# A minibinder on the surface of a mitochondrial peroxide reductase

The starting design was a 68-residue minibinder set against mitochondrial thioredoxin-dependent peroxide reductase from Opisthokonta.

Target: NGEFKEMSLADSRGKYLVLFFYPLDFTFVCPTEIIAFSDKANEFHDVNCDVVGVSVDSHFTHLAWINTPRKTGGLGHIHIPLLSDLNKQISKDYGVLLEGPGIALRGLFIIDPSGVVKHMSINDLPVGRCVEETLRLVKAFQFVETHGEVCPASWTPESPTIKPTPAGSKEYFEKVN

Starting binder: ELIVANLASKDEGDIYIIKKEGDFFRVYFVKKKEEKILTKEEFRKFVDEQLEKGNINFSALYFIFGLR

Predicted starting complex, target first:
């Protein structure tokens, strides 16, 4: 919708962006997600994509969490930036703020180099997101941009794509059916 | 305004806390316990220097702070 397009990033360096919100530092599901994205940071950078995590916590809380070992629920050393949305304006602008509790839902946004939101998802609080699916989607959008063919359901980089015309598409459907 | 709590370098250099304060950028070097207050142009140069050193996670700062 128009609101999400207006939330687009500033002029970037031709990079995709994964912007993901999580509810709070020092909780249970959140560190597993952040660690997973951080462990995959190089794979995202290899496909020209930045990754940024966001919560309503202060930068002091983020730092303390980073200085806490993973075995005791901390993040330890991480390779992605964490953005402090203390005044909650970013969470409001992206439509993921739970006004009552004052925390963000697990919103995830894939934003292309032009600032267009290509994918958004929201998980309820108890279920973490899948880093591998996020990476798959970034690759899929990039593939469409470079090849002009579309990615069918459950596409992976090794899967066939579809020519987006009535005549051209028959090639795909004849092959897979 | 906008605060990045952690931006560790890949070579185990430092951890950076970056805050935009009006037209200026405060960069706190956590391990060195030093800070710098930079203009937008100085901050862009700082980011570019980090990228040249291979600290590729700094590229997200262009998005976060609207650098061109």
């Amino acid at each position: 919708n128009g609101e999400f397009k207006e939330m687009s990033l500033a002029d970037s360096r031709g990079k995709y962006l994964v912007l993901f919100f999580y509810p709070l530092d020092f909780t249970f599901v959140c560190p597993t997600e952040i660690i997973a994205f951080s462990d995959k940071a190089n794979e995202f950078h290899d496909v020209n994509c930045d990754v940024v995590g966001v919560s309503v916590d202060s930068h002091f809380t983020h730092l303390a969490w980073i200085n806490t070992p993973r075995k005791t629920g901390g993040l330890g050393h991480i390779h992605i930036p964490l953005l402090s949305d203390l005044n909650k304006q970013i969470s409001k602008d992206y439509g993921v703020l739970l006004e009552g509790p004052g925390i963000a839902l697990r919103g995830l946004f894939i934003i292309d180099p032009s600032g267009v939101v290509k994918h958004m998802s929201i998980n309820d609080l108890p279920v973490g997101r899948c880093v591998e699916e996020t990476l798959r989607l970034v690759k899929a959008f990039q593939f469409v941009e470079t090849h002009g063919e579309v990615c069918p359901a459950s596409w992976t980089p090794e899967s066939p794509t579809i020519k987006p015309t009535p005549a051209g598409s028959k090639e795909y459907f004849e092959k897979v059916n | 305004e906008l605060i990045v709590a952690n931006l560790a370098s890949k070579d185990e250099g430092d951890i950076y806390i970056i805050k935009k304060e009006g037209d200026f950028f405060r960069v706190y070097f956590v391990k060195k316990k030093e800070e710098k207050i930079l203009t937008k142009e100085e901050f862009r140069k700082f980011v570019d220097e980090q990228l040249e050193k291979g600290n590729i996670n700094f590229s997200a700062l262009y998005f976060i702070f609207g650098l061109r």

The binder's second strand laid Ile15 and Ile17 against the target's Leu63 and His59, and Leu7 on its first strand met target Pro81. Its second helix ran across target His45, Asp50 and Val52, while the terminal Arg68 formed a salt bridge with target Asp11. All structures and outcomes here are unverified computational predictions, not measurements.

## The second helix and neighbouring strands

In the first trial, predicted binding after p.Leu2Phe, p.Val4Leu and p.Ile64Tyr was far weaker. No reliable pose emerged. Binder Leu2 and Val4 had contributed little contact, whereas Ile64 had rested on target Val52 and Pro81. Tyrosine may have been too bulky there, but the three effects could not be separated.

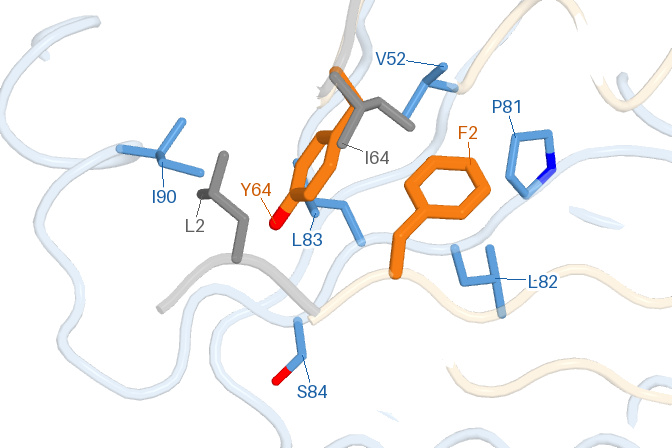
p.Ile64Tyr and p.Leu2Phe overlaid on the earlier pose near target Val52, Pro81 and Leu83, with old side chains gray, new ones orange and target residues blue. Here and below, any dashes link polar atoms that lie close in one sampled model; the text follows the consensus of the predictions, so the two can differ.

For the variant with p.Val4Leu, p.Ala60Tyr and p.Phe63Met, expected binding fell far below the working design's. The complex could not be placed with confidence. Binder Ala60 had sat against target Asp50 and Pro81, its backbone hydrogen-bonded to Asp50, and Phe63 had covered target Leu17. Crowding at position 60 was one plausible cause.

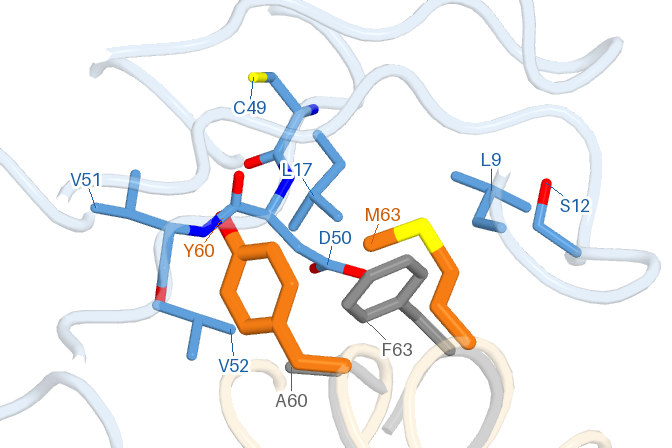
p.Phe63Met and p.Ala60Tyr overlaid on the earlier pose near target Leu17, Asp50 and Val52.

The binder bearing p.Ile3Val, p.Lys10Arg and p.Ile15Leu underperformed the working design in the model. Position 3 still only grazed target Leu83, and Leu15 kept target Leu63 while adding Ile66. In the binder's loop, however, Arg10 lost the hydrogen bond that lysine had made to target Asn42, which may have contributed.

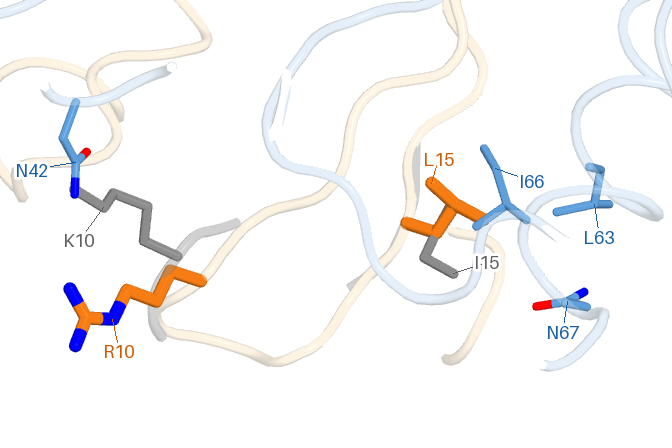
p.Ile15Leu and p.Lys10Arg with target Asn42, Leu63 and Ile66.

Modelling suggested that p.Ser59Glu greatly loosened binding. The binder's serine had lain against target Lys15 and hydrogen-bonded to Asp50, and the variant had no dependable pose. A longer, negatively charged side chain was probably unwelcome beside that aspartate.

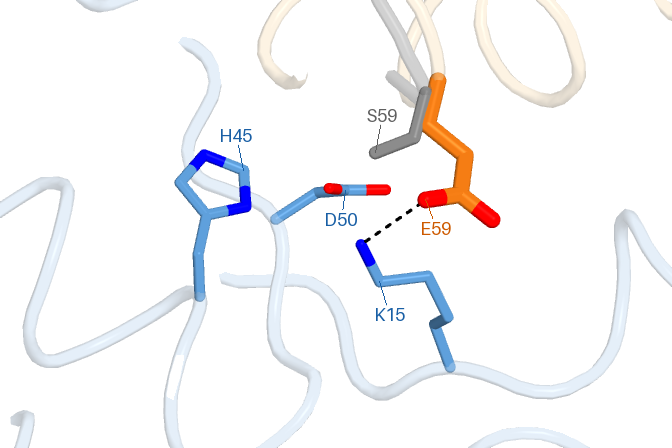
p.Ser59Glu with target Lys15, His45 and Asp50.

Next came p.Ile17Leu, which worsened predicted binding. This strand position still touched target His59. Binder Ile3 even gained packing on target Leu83, and Asn57 a hydrogen bond to the backbone of target His79, so the contacts did not explain the loss.

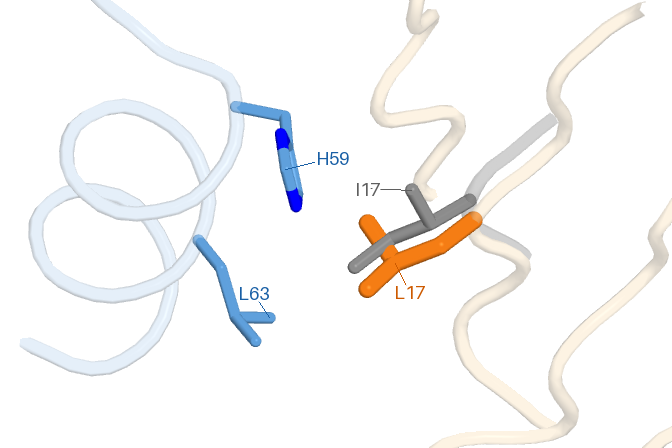
p.Ile17Leu with target His59 and Leu63.

Another trial examined p.Ala5Leu, p.Asn57Leu and p.Arg68Lys. Computed binding was sharply diminished, and no convincing pose remained. Binder Ala5 had only brushed target Leu82, Asn57 had lain on target His79, and Arg68 had paired with target Asp11. The blame could not be assigned, and the starting sequence remained the working design.

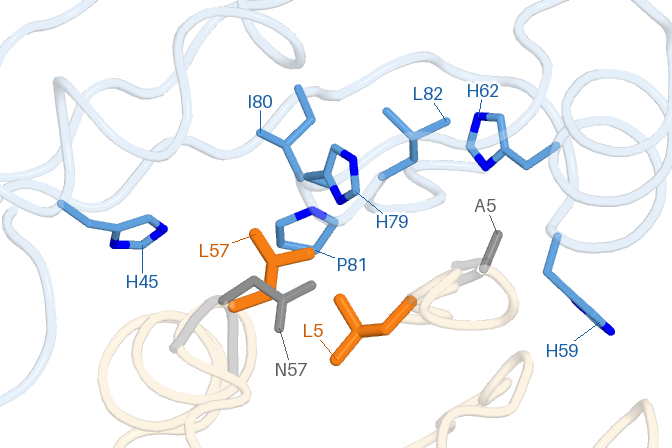
p.Asn57Leu and p.Ala5Leu overlaid on the earlier pose near target His79, Pro81 and Leu82.

## Around target Leu17

Predicted binding after p.Phe63Arg was stronger. On the binder's second helix, phenylalanine had simply leaned on target Leu17. Arginine kept that contact, reached target Ser8 and Asp11, and hydrogen-bonded to the backbone of target Leu9, Lys15 and Asp112. Its long stem and several hydrogen-bond donors seemed to suit a greasy spot bordered by carbonyls. Elsewhere, binder Ser59 gained hydrogen bonds to target Arg13 and Ile56 reached target Asn42, while Arg68 stopped leaning on target Asp11. The substitution was carried forward.

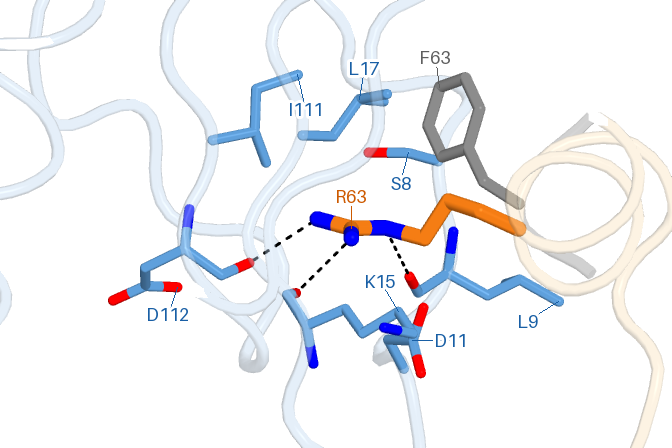
p.Phe63Arg with target Leu9, Asp11, Lys15, Leu17 and Asp112.

## The strands and the interface rim

For the p.Ala5Val variant, expected binding exceeded the working design's. Alanine, on the binder's first strand, had skimmed target Ile66 and residues 80 to 82, and valine skimmed only Pro81. The contacts offered no explanation, though valine's preference for strands may have steadied the binder. This substitution was also kept.

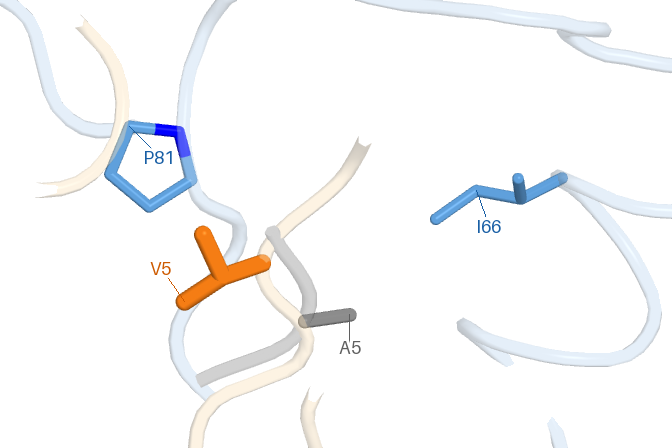
p.Ala5Val with target Ile66 and Pro81.

The binder bearing p.Lys20Tyr badly underperformed the working design in the model. Lys20, on its second strand, had been forming a salt bridge with target Glu6, which a neutral ring could not replace. Losing that charge pair may be why no credible pose was found.

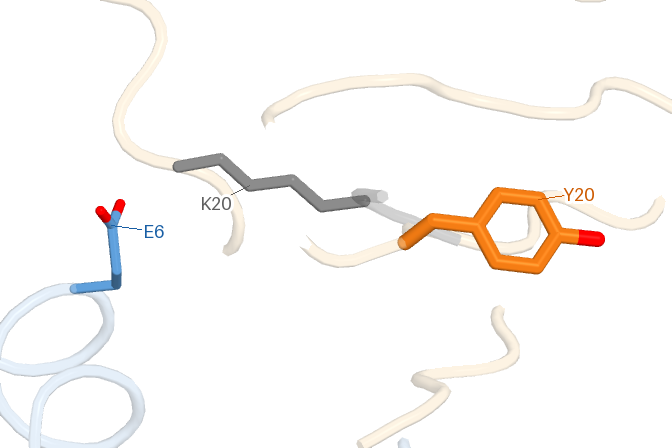
p.Lys20Tyr overlaid on the earlier pose beside target Glu6.

The modelled complex suggested that p.Phe65Thr loosened binding. This helix position went from a glancing contact with target Glu6 to no lasting contact, although binder Ser59 gained a hydrogen bond to target Lys15. With so little lost at the interface, the ring may have mattered more to the binder's own packing.

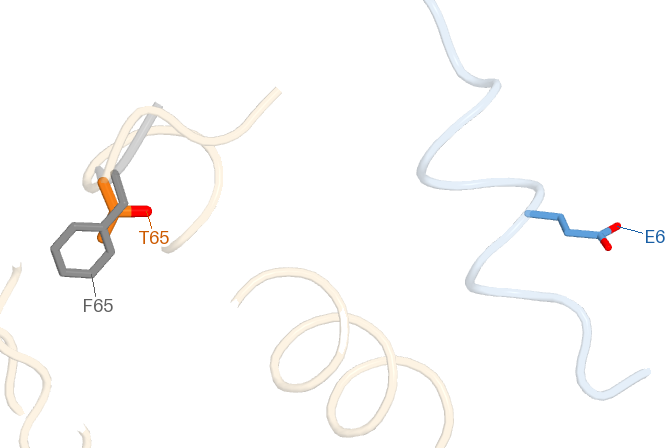
p.Phe65Thr beside target Glu6.

Then came p.Leu7Tyr, which lowered predicted affinity. The first-strand leucine had by now been resting on target His77. Tyrosine kept that contact and added a hydrogen bond to it, so an extra bond was evidently no guarantee. The rigid ring may have fitted this loop awkwardly.

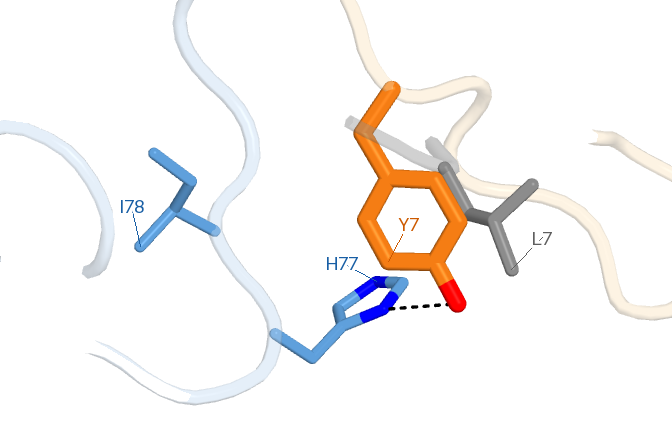
p.Leu7Tyr with target His77 and Ile78.

## The two ends of the binding surface

The following trial examined p.Arg63Trp. Computed binding was diminished. Tryptophan still covered target Leu17 but gave up the binder arginine's three backbone partners and the salt bridge it had been making to target Asp11. As with phenylalanine, hydrophobic contact alone seemed to leave this site underused.

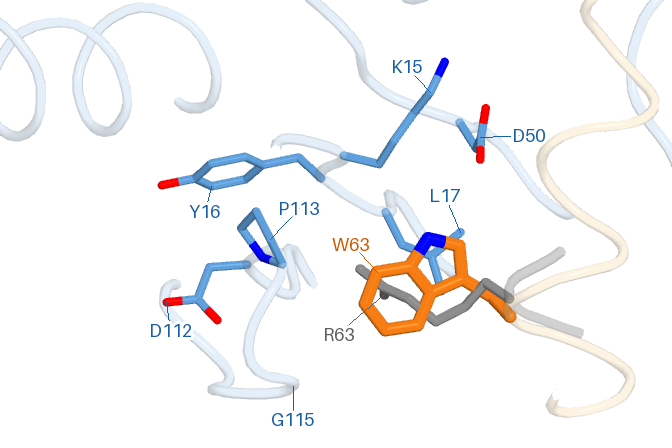
p.Arg63Trp with target Lys15, Leu17 and Asp112.

Predicted binding after p.Ile3Met was about the same. Early in the binder's first strand, isoleucine had grazed target Leu82 and Leu83, while methionine settled more fully on Leu83. That brought no clear benefit, and isoleucine stayed.

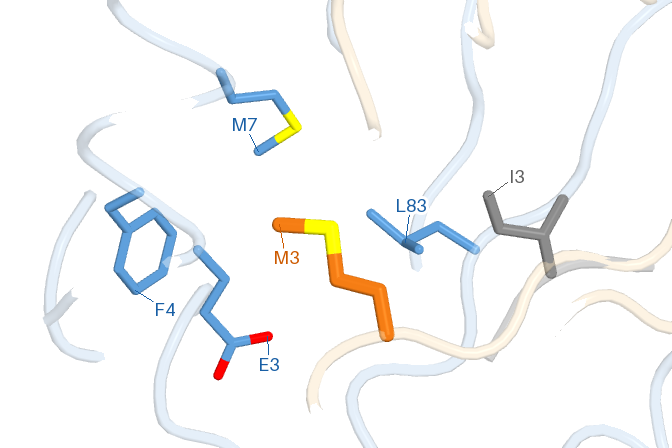
p.Ile3Met near target Glu3, Met7 and Leu83, with the old binder overlaid on the new pose.

For the variant with p.Leu2Asn, p.Ile15Leu and p.Lys20Tyr, expected binding was far below the working design's. No trustworthy pose emerged. Binder Leu2 had lightly touched target Leu83 and Ser84, Ile15 had met target Leu63, and Lys20 had paired with target Glu6. Since p.Lys20Tyr had been so damaging alone, this said little about the other two.

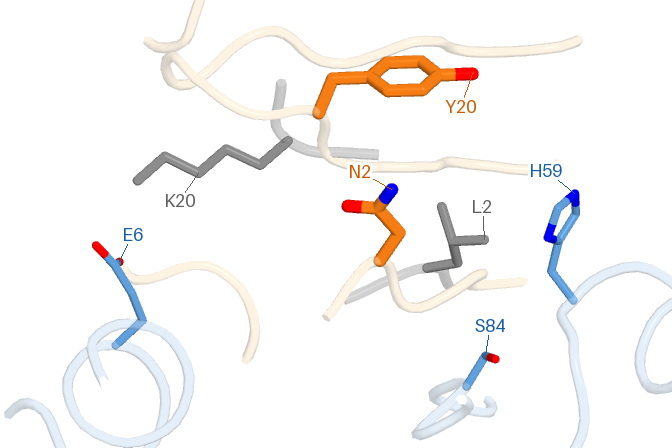
p.Leu2Asn and p.Lys20Tyr overlaid on the earlier pose near target Glu6, His59 and Ser84.

The binder bearing p.Arg63Lys fell well short of the working design in the model. Lysine retained target Leu17 and the backbone bond to Lys15 but lost the links to Leu9, Asp11 and Asp112. A new bond from binder Ser59 to target Lys15 did not compensate. A single amino group apparently could not replace arginine's broad guanidinium, though the contacts did not explain why the drop exceeded tryptophan's.

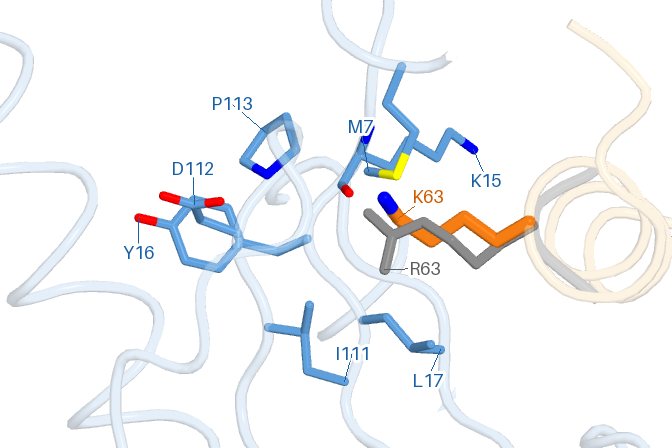
p.Arg63Lys with target Lys15, Leu17 and Asp112.

## The histidine-lined edge

Modelling suggested that p.Leu7Gln, p.Ile56Lys and p.Asn57Gln together tightened binding. Binder Gln7 kept target His77, hydrogen-bonded to it and also reached Ile66. On the binder's helix, Lys56 held target His45 but dropped isoleucine's contacts with Ala41 and Asn42, while Gln57 stayed on target His79. Flexible polar side chains may suit this edge, but no single substitution could be credited. All three were carried forward.

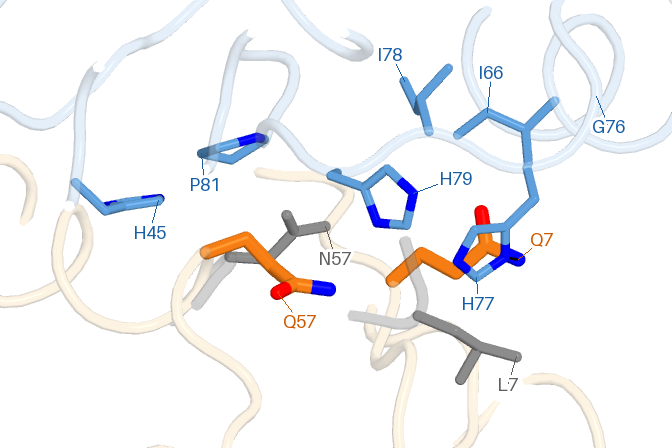
p.Leu7Gln and p.Asn57Gln with target Ile66, His77 and His79.

## What the target favors

The best design combined p.Ala5Val, p.Leu7Gln, p.Ile56Lys, p.Asn57Gln and p.Phe63Arg, and was predicted to bind far better than the start, with a confidently modelled interface.

Final binder: ELIVVNQASKDEGDIYIIKKEGDFFRVYFVKKKEEKILTKEEFRKFVDEQLEKGNKQFSALYRIFGLR

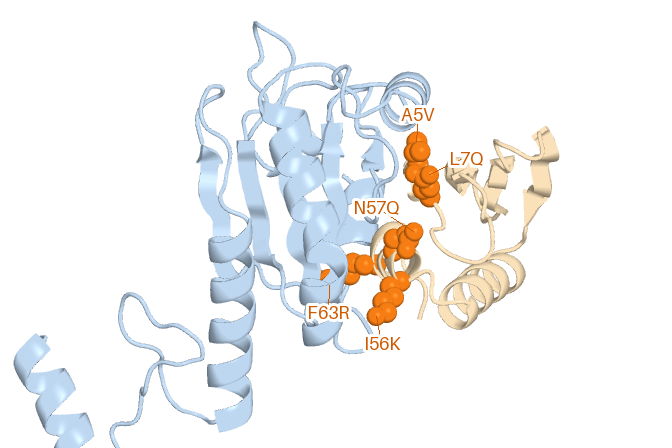
The whole final complex, target pale blue and binder pale orange, with side chains that differ from the start as orange spheres.

The predictions favored arginine at binder position 63, lying across target Leu17 and bonding to the surrounding backbone. Neither aromatic rings nor lysine matched it. Nearby, the binder kept small residues at 59 and 60 against target Asp50, and Ile64 on target Met7 and Val52.

In the final model, the binder's first strand paired with the target's, Ile3 making a backbone hydrogen bond to Ser84 and Val5 to Leu82. Branched hydrophobic residues were favored along the strands, with Val5 and Ile17 against target His59, and Ile15 joining the loop's Val30 on target Leu63. Binder Lys20 supplied the positive charge for target Glu6, and Gln7, Lys56 and Gln57 were favored as a set along the histidines.

The predictions argued against glutamate at binder position 59, tyrosine at 7 or 20, leucine at 17 and threonine at 65. Tyrosine at 60 or 64 was also suspect, although each was tried only alongside other substitutions.